The target is a DUF1488 domain-containing protein from an unclassified Variovorax.

Target sequence: MTSDAIYCFDRASVLFSIYPDGLTGRRVIAEISEDALRDLFGATGGGDSLVQACREHFGVIEQTALHHHRRDPTRPVALVTDDFSVSAVVSEA

Starting nanobody, numbered sequentially along the chain: QVQLQESGGGLVQPGGSLRLSCAASGRIDDDYVVSWFRQAPGKEREFVAVAFWKEGLKFYADSVQGRFTVSRDDAKNTVYLQMNSLKPEDTAVYYCAINRSSFSSYEYYYWGQGTQVTVSA

Backbone model:
Amino acid sequence: MTSDAIYCFDRASVLFSIYPDGLTGRRVIAEISEDALRDLFGATGGGDSLVQACREHFGVIEQTALHHHRRDPTRPVALVTDDFSVSAVVSEA
Amino acid sequence: QVQLQESGGGLVQPGGSLRLSCAASGRIDDDYVVSWFRQAPGKEREFVAVAFWKEGLKFYADSVQGRFTVSRDDAKNTVYLQMNSLKPEDTAVYYCAINRSSFSSYEYYYWGQGTQVTVSA
């Protein structure tokens, strides 16, 4: 099943849903910038290409969004390129 | 269909180490994602670790961050969970599960049978 990802021109982002408490729990809307999709996930065009990149890499995008939400549930999840660095998602031993 | 077999579990003292293996019997390419879960008696199954090999990122539960490391051996179709500085709280049956990188973490295709890890004081 593909994600419910949609392109939002006004935000220059693809919007998608995450479920921090499991699929029967609350739905949180997250976003990933078009720049991140182009820089990291192979997007080469407009909205359709951006949505497709989000779908093709949804596993890692979802986990990154969940990580951010769990660290600060009071802030909106708005992912940018730097959020996908090793230092951004993996703690030191 | 793809079958997963965990191995490497056992009894270890606190502070010890174990390496779990998750061997796949079928078609595994770089688009597959193998995750580790665990379930202690009387508790719900909980996420432990995942690596996204295509994207080069790894995620760990807070309770194991810094102590556990995921790696793989492509030639053997096997993913490993290196568990260091083990605590009694790590006692559980450990499972591996597989899906594709385009899938949500809630859409796993196949699960292994589990391997018991016991950390006794």

All structures and changes in binding described here are computer predictions, not laboratory measurements.

What happens when the nanobody takes E55Y in CDR2 and F103M in CDR3? Predicted affinity rises, and this becomes the working design. Like the glutamate before it, Y55 lies against target F41, H57 and V60 and hydrogen bonds to H57, while position 103 only grazes target G59 either way. Nearby, binder V50 gains target Q63 and binder F59 gains target H67, as binder L57 and F59 leave target V60. An uncharged ring may suit the largely nonpolar patch around position 55, but neither edit can be credited alone.

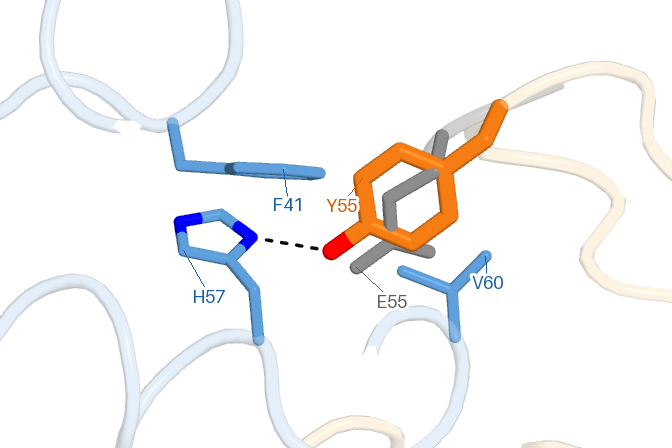
E55Y beside target F41, H57 and V60, with the old side chain in gray, the new one in orange and target residues in blue. Only one of the repeated predictions is pictured each time, with dashes for its possible hydrogen bonds; the description keeps to bonds found in a majority of the models.

How does S102F in CDR3 fare? It is computed to be favorable and joins the working design. Both serine and phenylalanine rest against target E56, and binder L57 picks up target S85. The ring plausibly covers more of the helix surface, including the carbon stem of the glutamate.

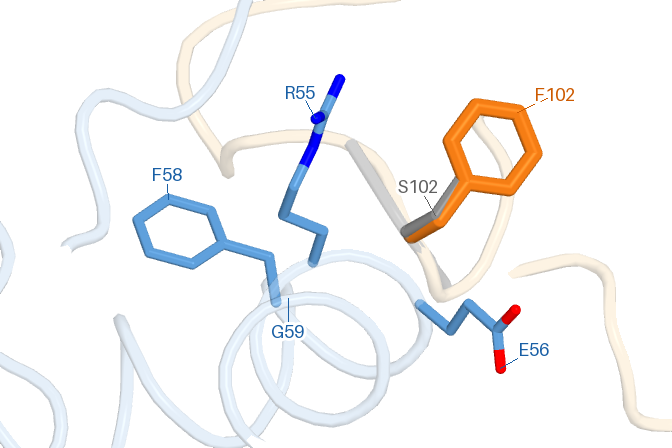
S102F with target R55, E56, F58 and G59.

What about L57I in CDR2 together with E107R in CDR3? The design ranks far worse and is set aside. Leucine touches target F84, S85, V86 and V89, whereas isoleucine gives up S85 and V86 and meets V60. Position 107 stays at the fringe with either charge. Isoleucine's branch near the backbone may fit this patch poorly, though the charge reversal could also contribute.

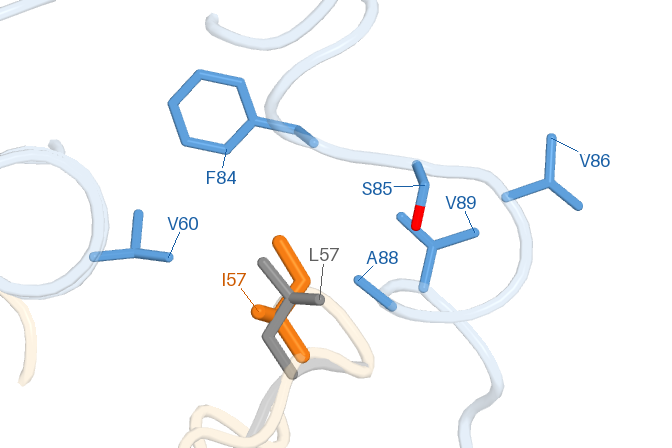
L57I among target V60, F84, S85, V86 and V89.

Does M103L in CDR3 make a difference? It is predicted to bind more weakly, so methionine stays. M103 only brushes target F58 and G59, and leucine is just as loosely engaged with target M1 and G59. These faint contacts do not explain the loss.

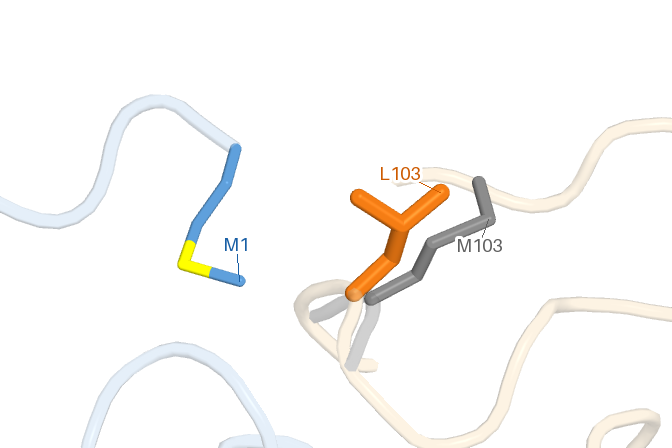
M103L near target M1.

What comes of pairing S104T and Y106L in CDR3? Predicted affinity falls, and neither edit is kept. Threonine preserves the serine's contact with target F58 and its hydrogen bond to target E62. Leucine still lies against target G22 and L23, but touches target Y19 without the tyrosine's hydrogen bond to its backbone. This target loop may prefer a flat ring, although threonine's extra methyl group cannot be ruled out as a cause.

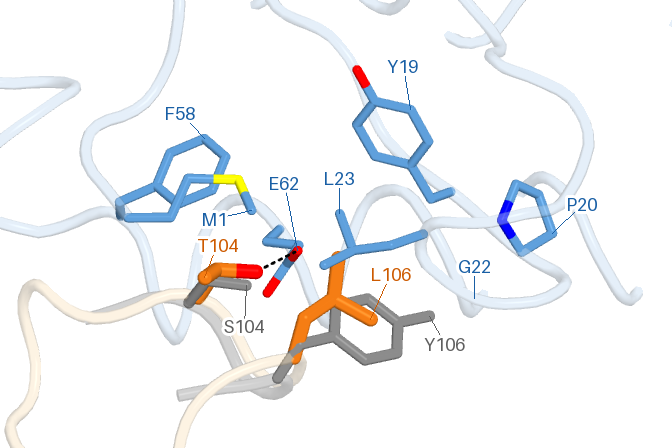
Y106L and S104T with target Y19, G22, L23, F58 and E62.

How does the nanobody respond to F52N in CDR2 plus F102S in CDR3? By the model, it is far less likely to bind, and both rings are retained. In the working design, F52 covers target G59, V60 and Q63, and F102 leans on target E56. The edited nanobody cannot be placed reliably, so there are no new contacts to read. Two small polar replacements probably remove too much nonpolar surface from this helical face.

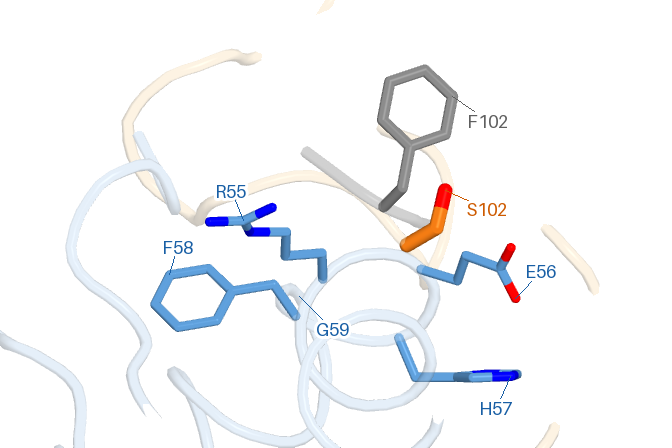
F102S alongside target R55, E56, H57, F58 and G59.

What do S101N and S105T do in CDR3? The design ranks better, and both edits are carried forward. Position 101 keeps its backbone-to-backbone hydrogen bond with target G59 and now bonds the same way with target F58. T105 keeps the backbone-mediated bond to target E62, while its other hydrogen bond moves from E62 to Q63. The pair may settle CDR3 into a shape that better matches the helix, though their shares cannot be separated.

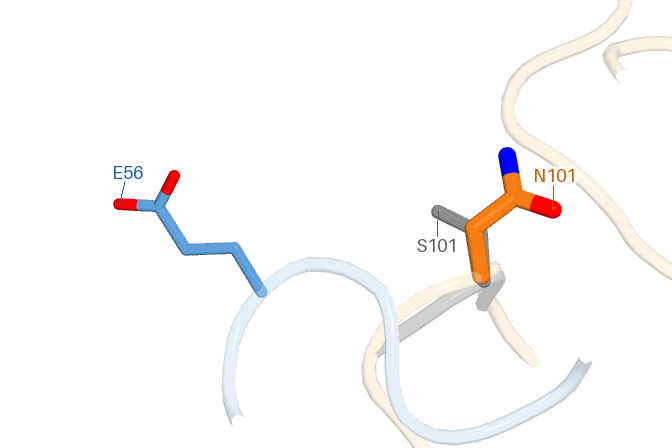
S101N near target E56.

What if CDR2 takes V50Q and F59Y? Predicted affinity falls sharply, leaving the working design unchanged. Q50 hydrogen bonds to target Q63, where valine simply rested. Y59 keeps the phenylalanine's contacts with target Q63, T64, H67 and V89 and adds a hydrogen bond to T64. Meanwhile, binder N101 loses its bond to target F58, and binder T105 its bond to target Q63. The new polar groups may not repay the cost of shedding water and disturbing their neighbors.

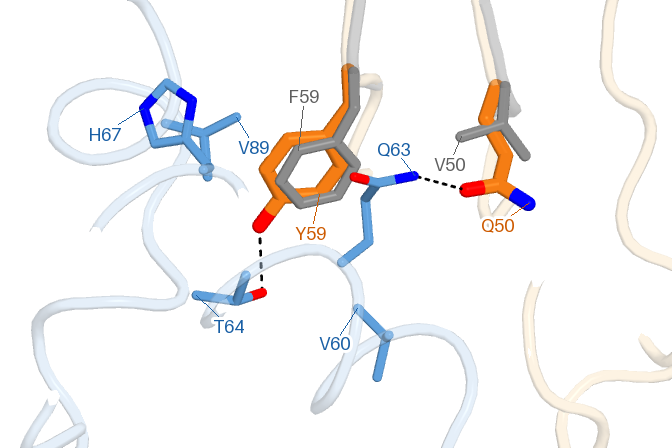
F59Y and V50Q with target V60, Q63, T64, H67 and V89.

How does L57F in CDR2 do on its own? It is computed to be strongly unfavorable and is dropped. The ring keeps target F84 and V89 but trades V86 for V60, much as isoleucine did, and binder N101 loses its backbone bond to target F58. Since both side chains are hydrophobic, the preference for leucine is probably a matter of shape.

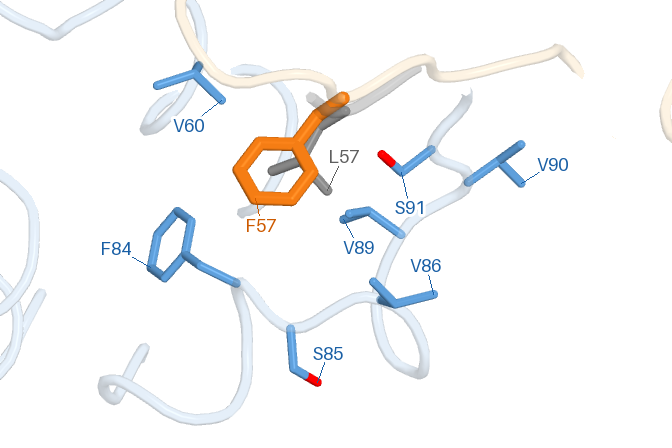
L57F among target V60, F84, V86 and V89.

What follows from F59L in CDR2 with S104R in CDR3? The design is predicted to bind much more weakly and is not kept. L59 holds target Q63 and H67 but lets go of T64 and V89, and binder L57 loses target V86 and V89. R104 stays on target F58, replaces serine's hydrogen bond to E62 with a salt bridge, and reaches Y19, L23 and the backbone of S17. Binder D62 also forms a salt bridge with target R71. These gains may fail to offset the thinner CDR2 packing, or arginine may itself be too bulky.

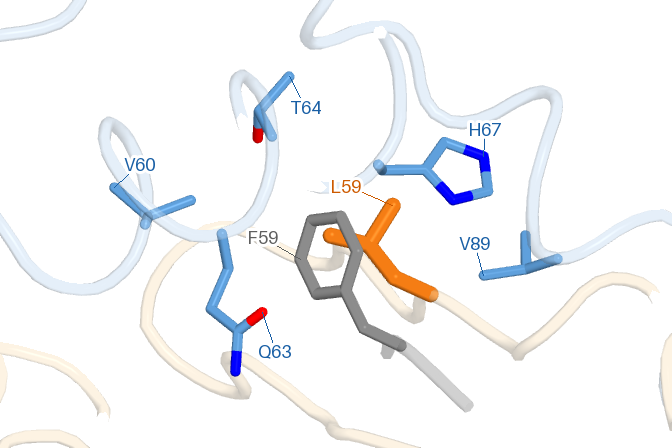
F59L facing target V60, Q63, T64, H67 and V89.

Where do K54A in CDR2 and N101S in CDR3 lead? The design ranks far worse, so both are discarded. K54 only skims target H57, and alanine has no lasting contact. Serine at 101 keeps the backbone bond to target G59 but not to F58, and binder T105 loses its bond to target Q63. This fits a role for asparagine in shaping the loop, without excluding one for the lysine.

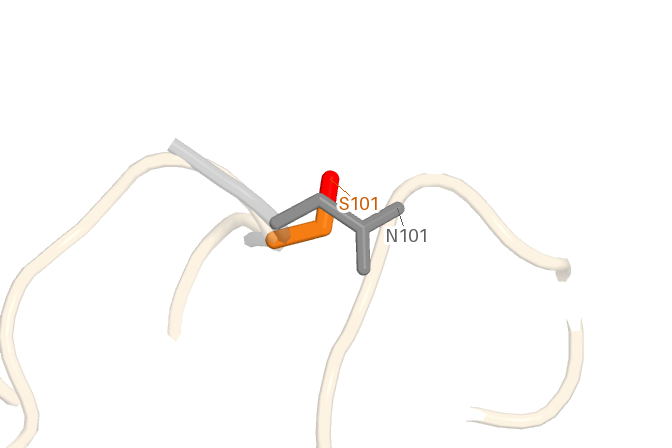
N101S, with no target residue close enough to be drawn.

What is the effect of F102W and Y106M in CDR3? The model finds binding far less likely, and the working design stands. Tryptophan sits on target E56 as phenylalanine does. Methionine keeps target L23 but loses the tyrosine's contact with G22 and its bond to the Y19 backbone. Binder T105 gains contacts on the target helix, while binder N101 loses its bond to target F58. Reduced coverage of the target loop is a plausible cause, as is tryptophan's bulk.

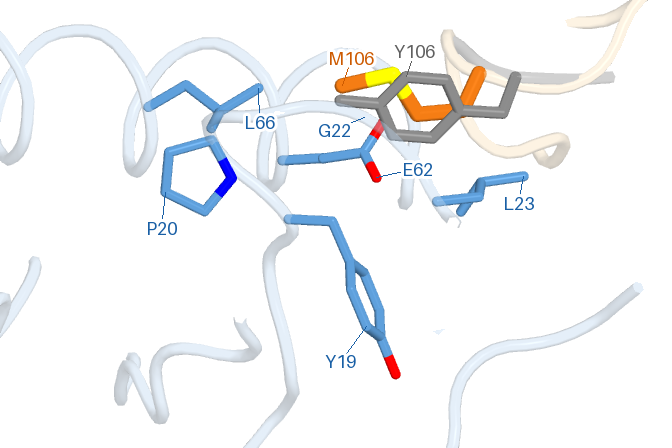
Y106M beside target Y19, P20, G22 and L23.

How about S104E alone in CDR3? Predicted affinity falls steeply, and serine stays. S104 touches target F58 and hydrogen bonds to E62, whereas glutamate merely grazes target M1 and T2. Hydrogen bonds from binder N101, T105 and Y106 to target F58, Q63 and Y19, respectively, also disappear. A longer, negative side chain is probably repelled by target E62, unsettling the rest of CDR3.

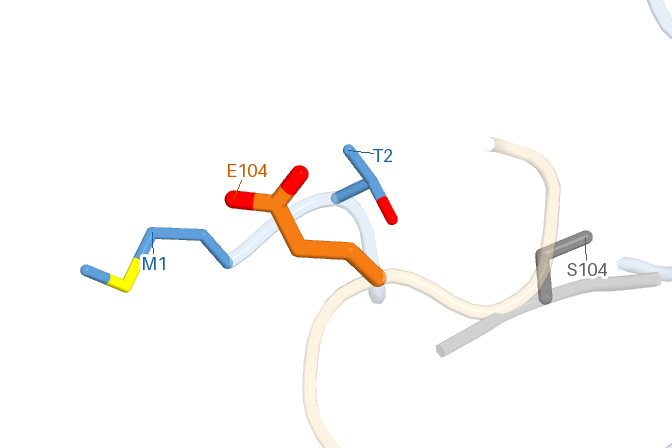
S104E near target M1 and T2, with the old binder laid onto the new pose.

What happens with L57Y in CDR2 and F102W in CDR3? The pair is computed to be highly unfavorable and is left behind. Y57 keeps target V89 and meets V60, but loses leucine's contacts with F84 and V86. W102 remains on target E56, and binder T105 loses its bond to target Q63. The result echoes L57F, suggesting again that a ring fits poorly at 57, though tryptophan may share the blame.

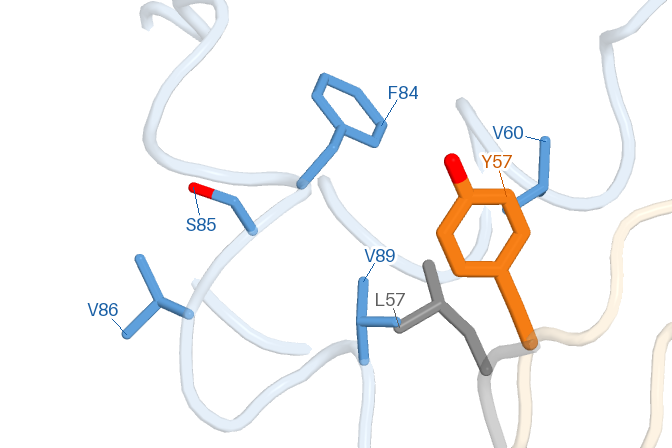
L57Y among target V60, F84, S85, V86 and V89.

What if N101S and F102S restore two of the starting CDR3 residues? The design ranks far worse, so N101 and F102 remain. S101 bonds to the backbone of target G59 but no longer to F58, and S102 still touches target E56 with a much smaller side chain. The loss agrees with the earlier gain from S102F alone, and the missing backbone bond may add to it.

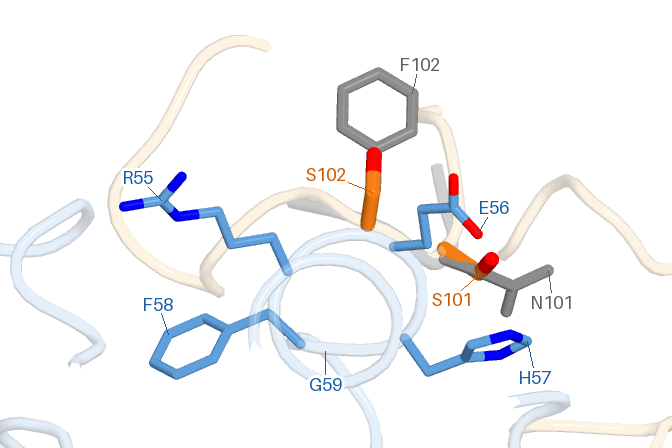
N101S and F102S with target R55, E56, H57, F58 and G59.

How do V50S in CDR2 and Y106Q in CDR3 fare together? The nanobody is predicted to bind far more weakly, and neither edit is adopted. Serine hardly reaches target Q63, against which valine sits. Glutamine keeps the bond to the target Y19 backbone and the contact with L23, but loses G22. Binder T105 gains contacts with target G59 and E62, while binder N101 loses its bond to target F58. Preserving the hydrogen bond at 106 apparently cannot make up for losing the valine and the ring.

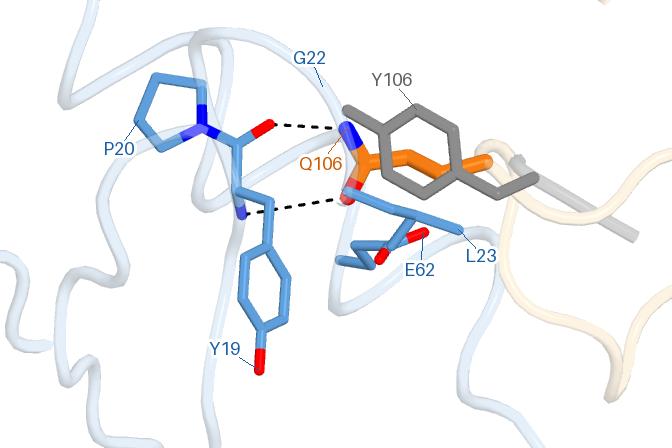
Y106Q beside target Y19, P20, G22, L23 and E62.

What does Y106H do by itself in CDR3? Predicted affinity is about unchanged, and the working design keeps tyrosine. Histidine lies against target Y19, G22 and L23 without the hydrogen bond to the Y19 backbone, and binder D62 gains a salt bridge with target R71. A flat ring over this loop may matter more than that hydrogen bond, although the salt bridge could be compensating.

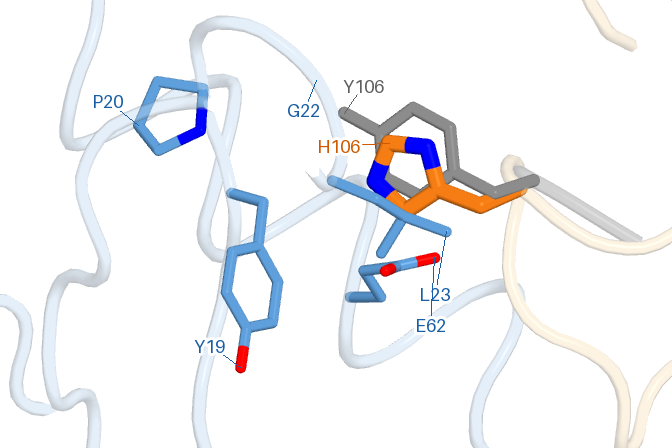
Y106H against target Y19, P20, G22, L23 and E62.

What results from N101R with Y106W in CDR3? By the model, the design is much less likely to bind, and it is set aside. Arginine keeps the backbone bond to target G59 and adds hydrogen bonds to H57 and the E56 backbone, but loses the bond to F58. Tryptophan reproduces the tyrosine's contacts, while binder L57 loses target V89. Either larger side chain could be shifting the nanobody out of its preferred fit.

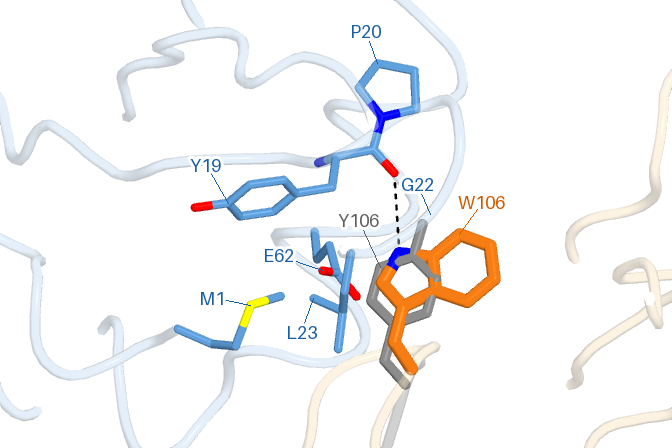
Y106W with target Y19, P20, G22, L23 and E62.

The best design overall carries E55Y, S101N, S102F, F103M and S105T. It ranks far better than the starting nanobody, and its interface is predicted with confidence.

Final sequence: QVQLQESGGGLVQPGGSLRLSCAASGRIDDDYVVSWFRQAPGKEREFVAVAFWKYGLKFYADSVQGRFTVSRDDAKNTVYLQMNSLKPEDTAVYYCAINRNFMSTYEYYYWGQGTQVTVSA

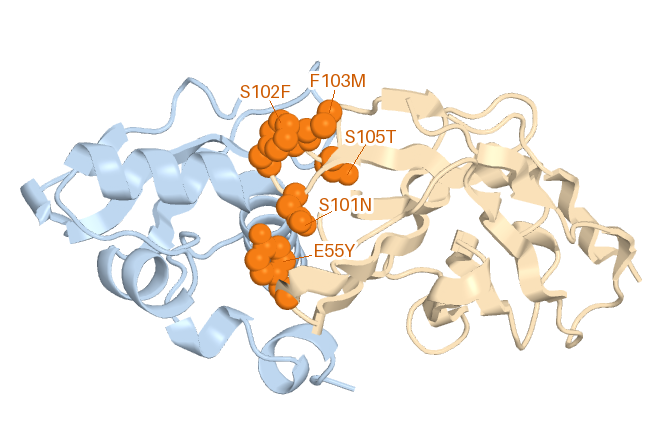
The whole final complex, with the target in pale blue, the binder in pale orange and the side chains that differ from the start as orange spheres.

Against this target, the predictions favor a CDR2 that supplies closely fitted, mostly nonpolar surface. Binder V50 and F52 meet the target helix around Q63, binder Y55 covers target F41, H57 and V60, and binder F59 spans target Q63, T64, H67 and V89. Binder position 57 does best with leucine, the only residue tried there that engages target V86.

In CDR3, they favor compact polar residues alongside rings. Binder N101 pairs with the backbone of target F58 and G59, and the small hydroxyl-bearing S104 and T105 provide hydrogen bonds in the region of target E62 and Q63. Phenylalanine at binder position 102 covers target E56, and tyrosine or histidine at 106 lies over the target loop at G22 and L23. Methionine is preferred to leucine at binder position 103, for reasons the contacts do not reveal.

The clearest things to avoid in the binder, each shown by a single edit, are glutamate at 104 and phenylalanine at 57. Paired edits argue more tentatively against polar replacements at 50 and 52, tyrosine or leucine at 59, non-aromatic residues at 106, and bulky arginine or tryptophan substitutions in CDR3. Extra hydrogen bonds and salt bridges are a poor guide on their own, since several designs gain them while losing established contacts, and their predicted affinity falls sharply.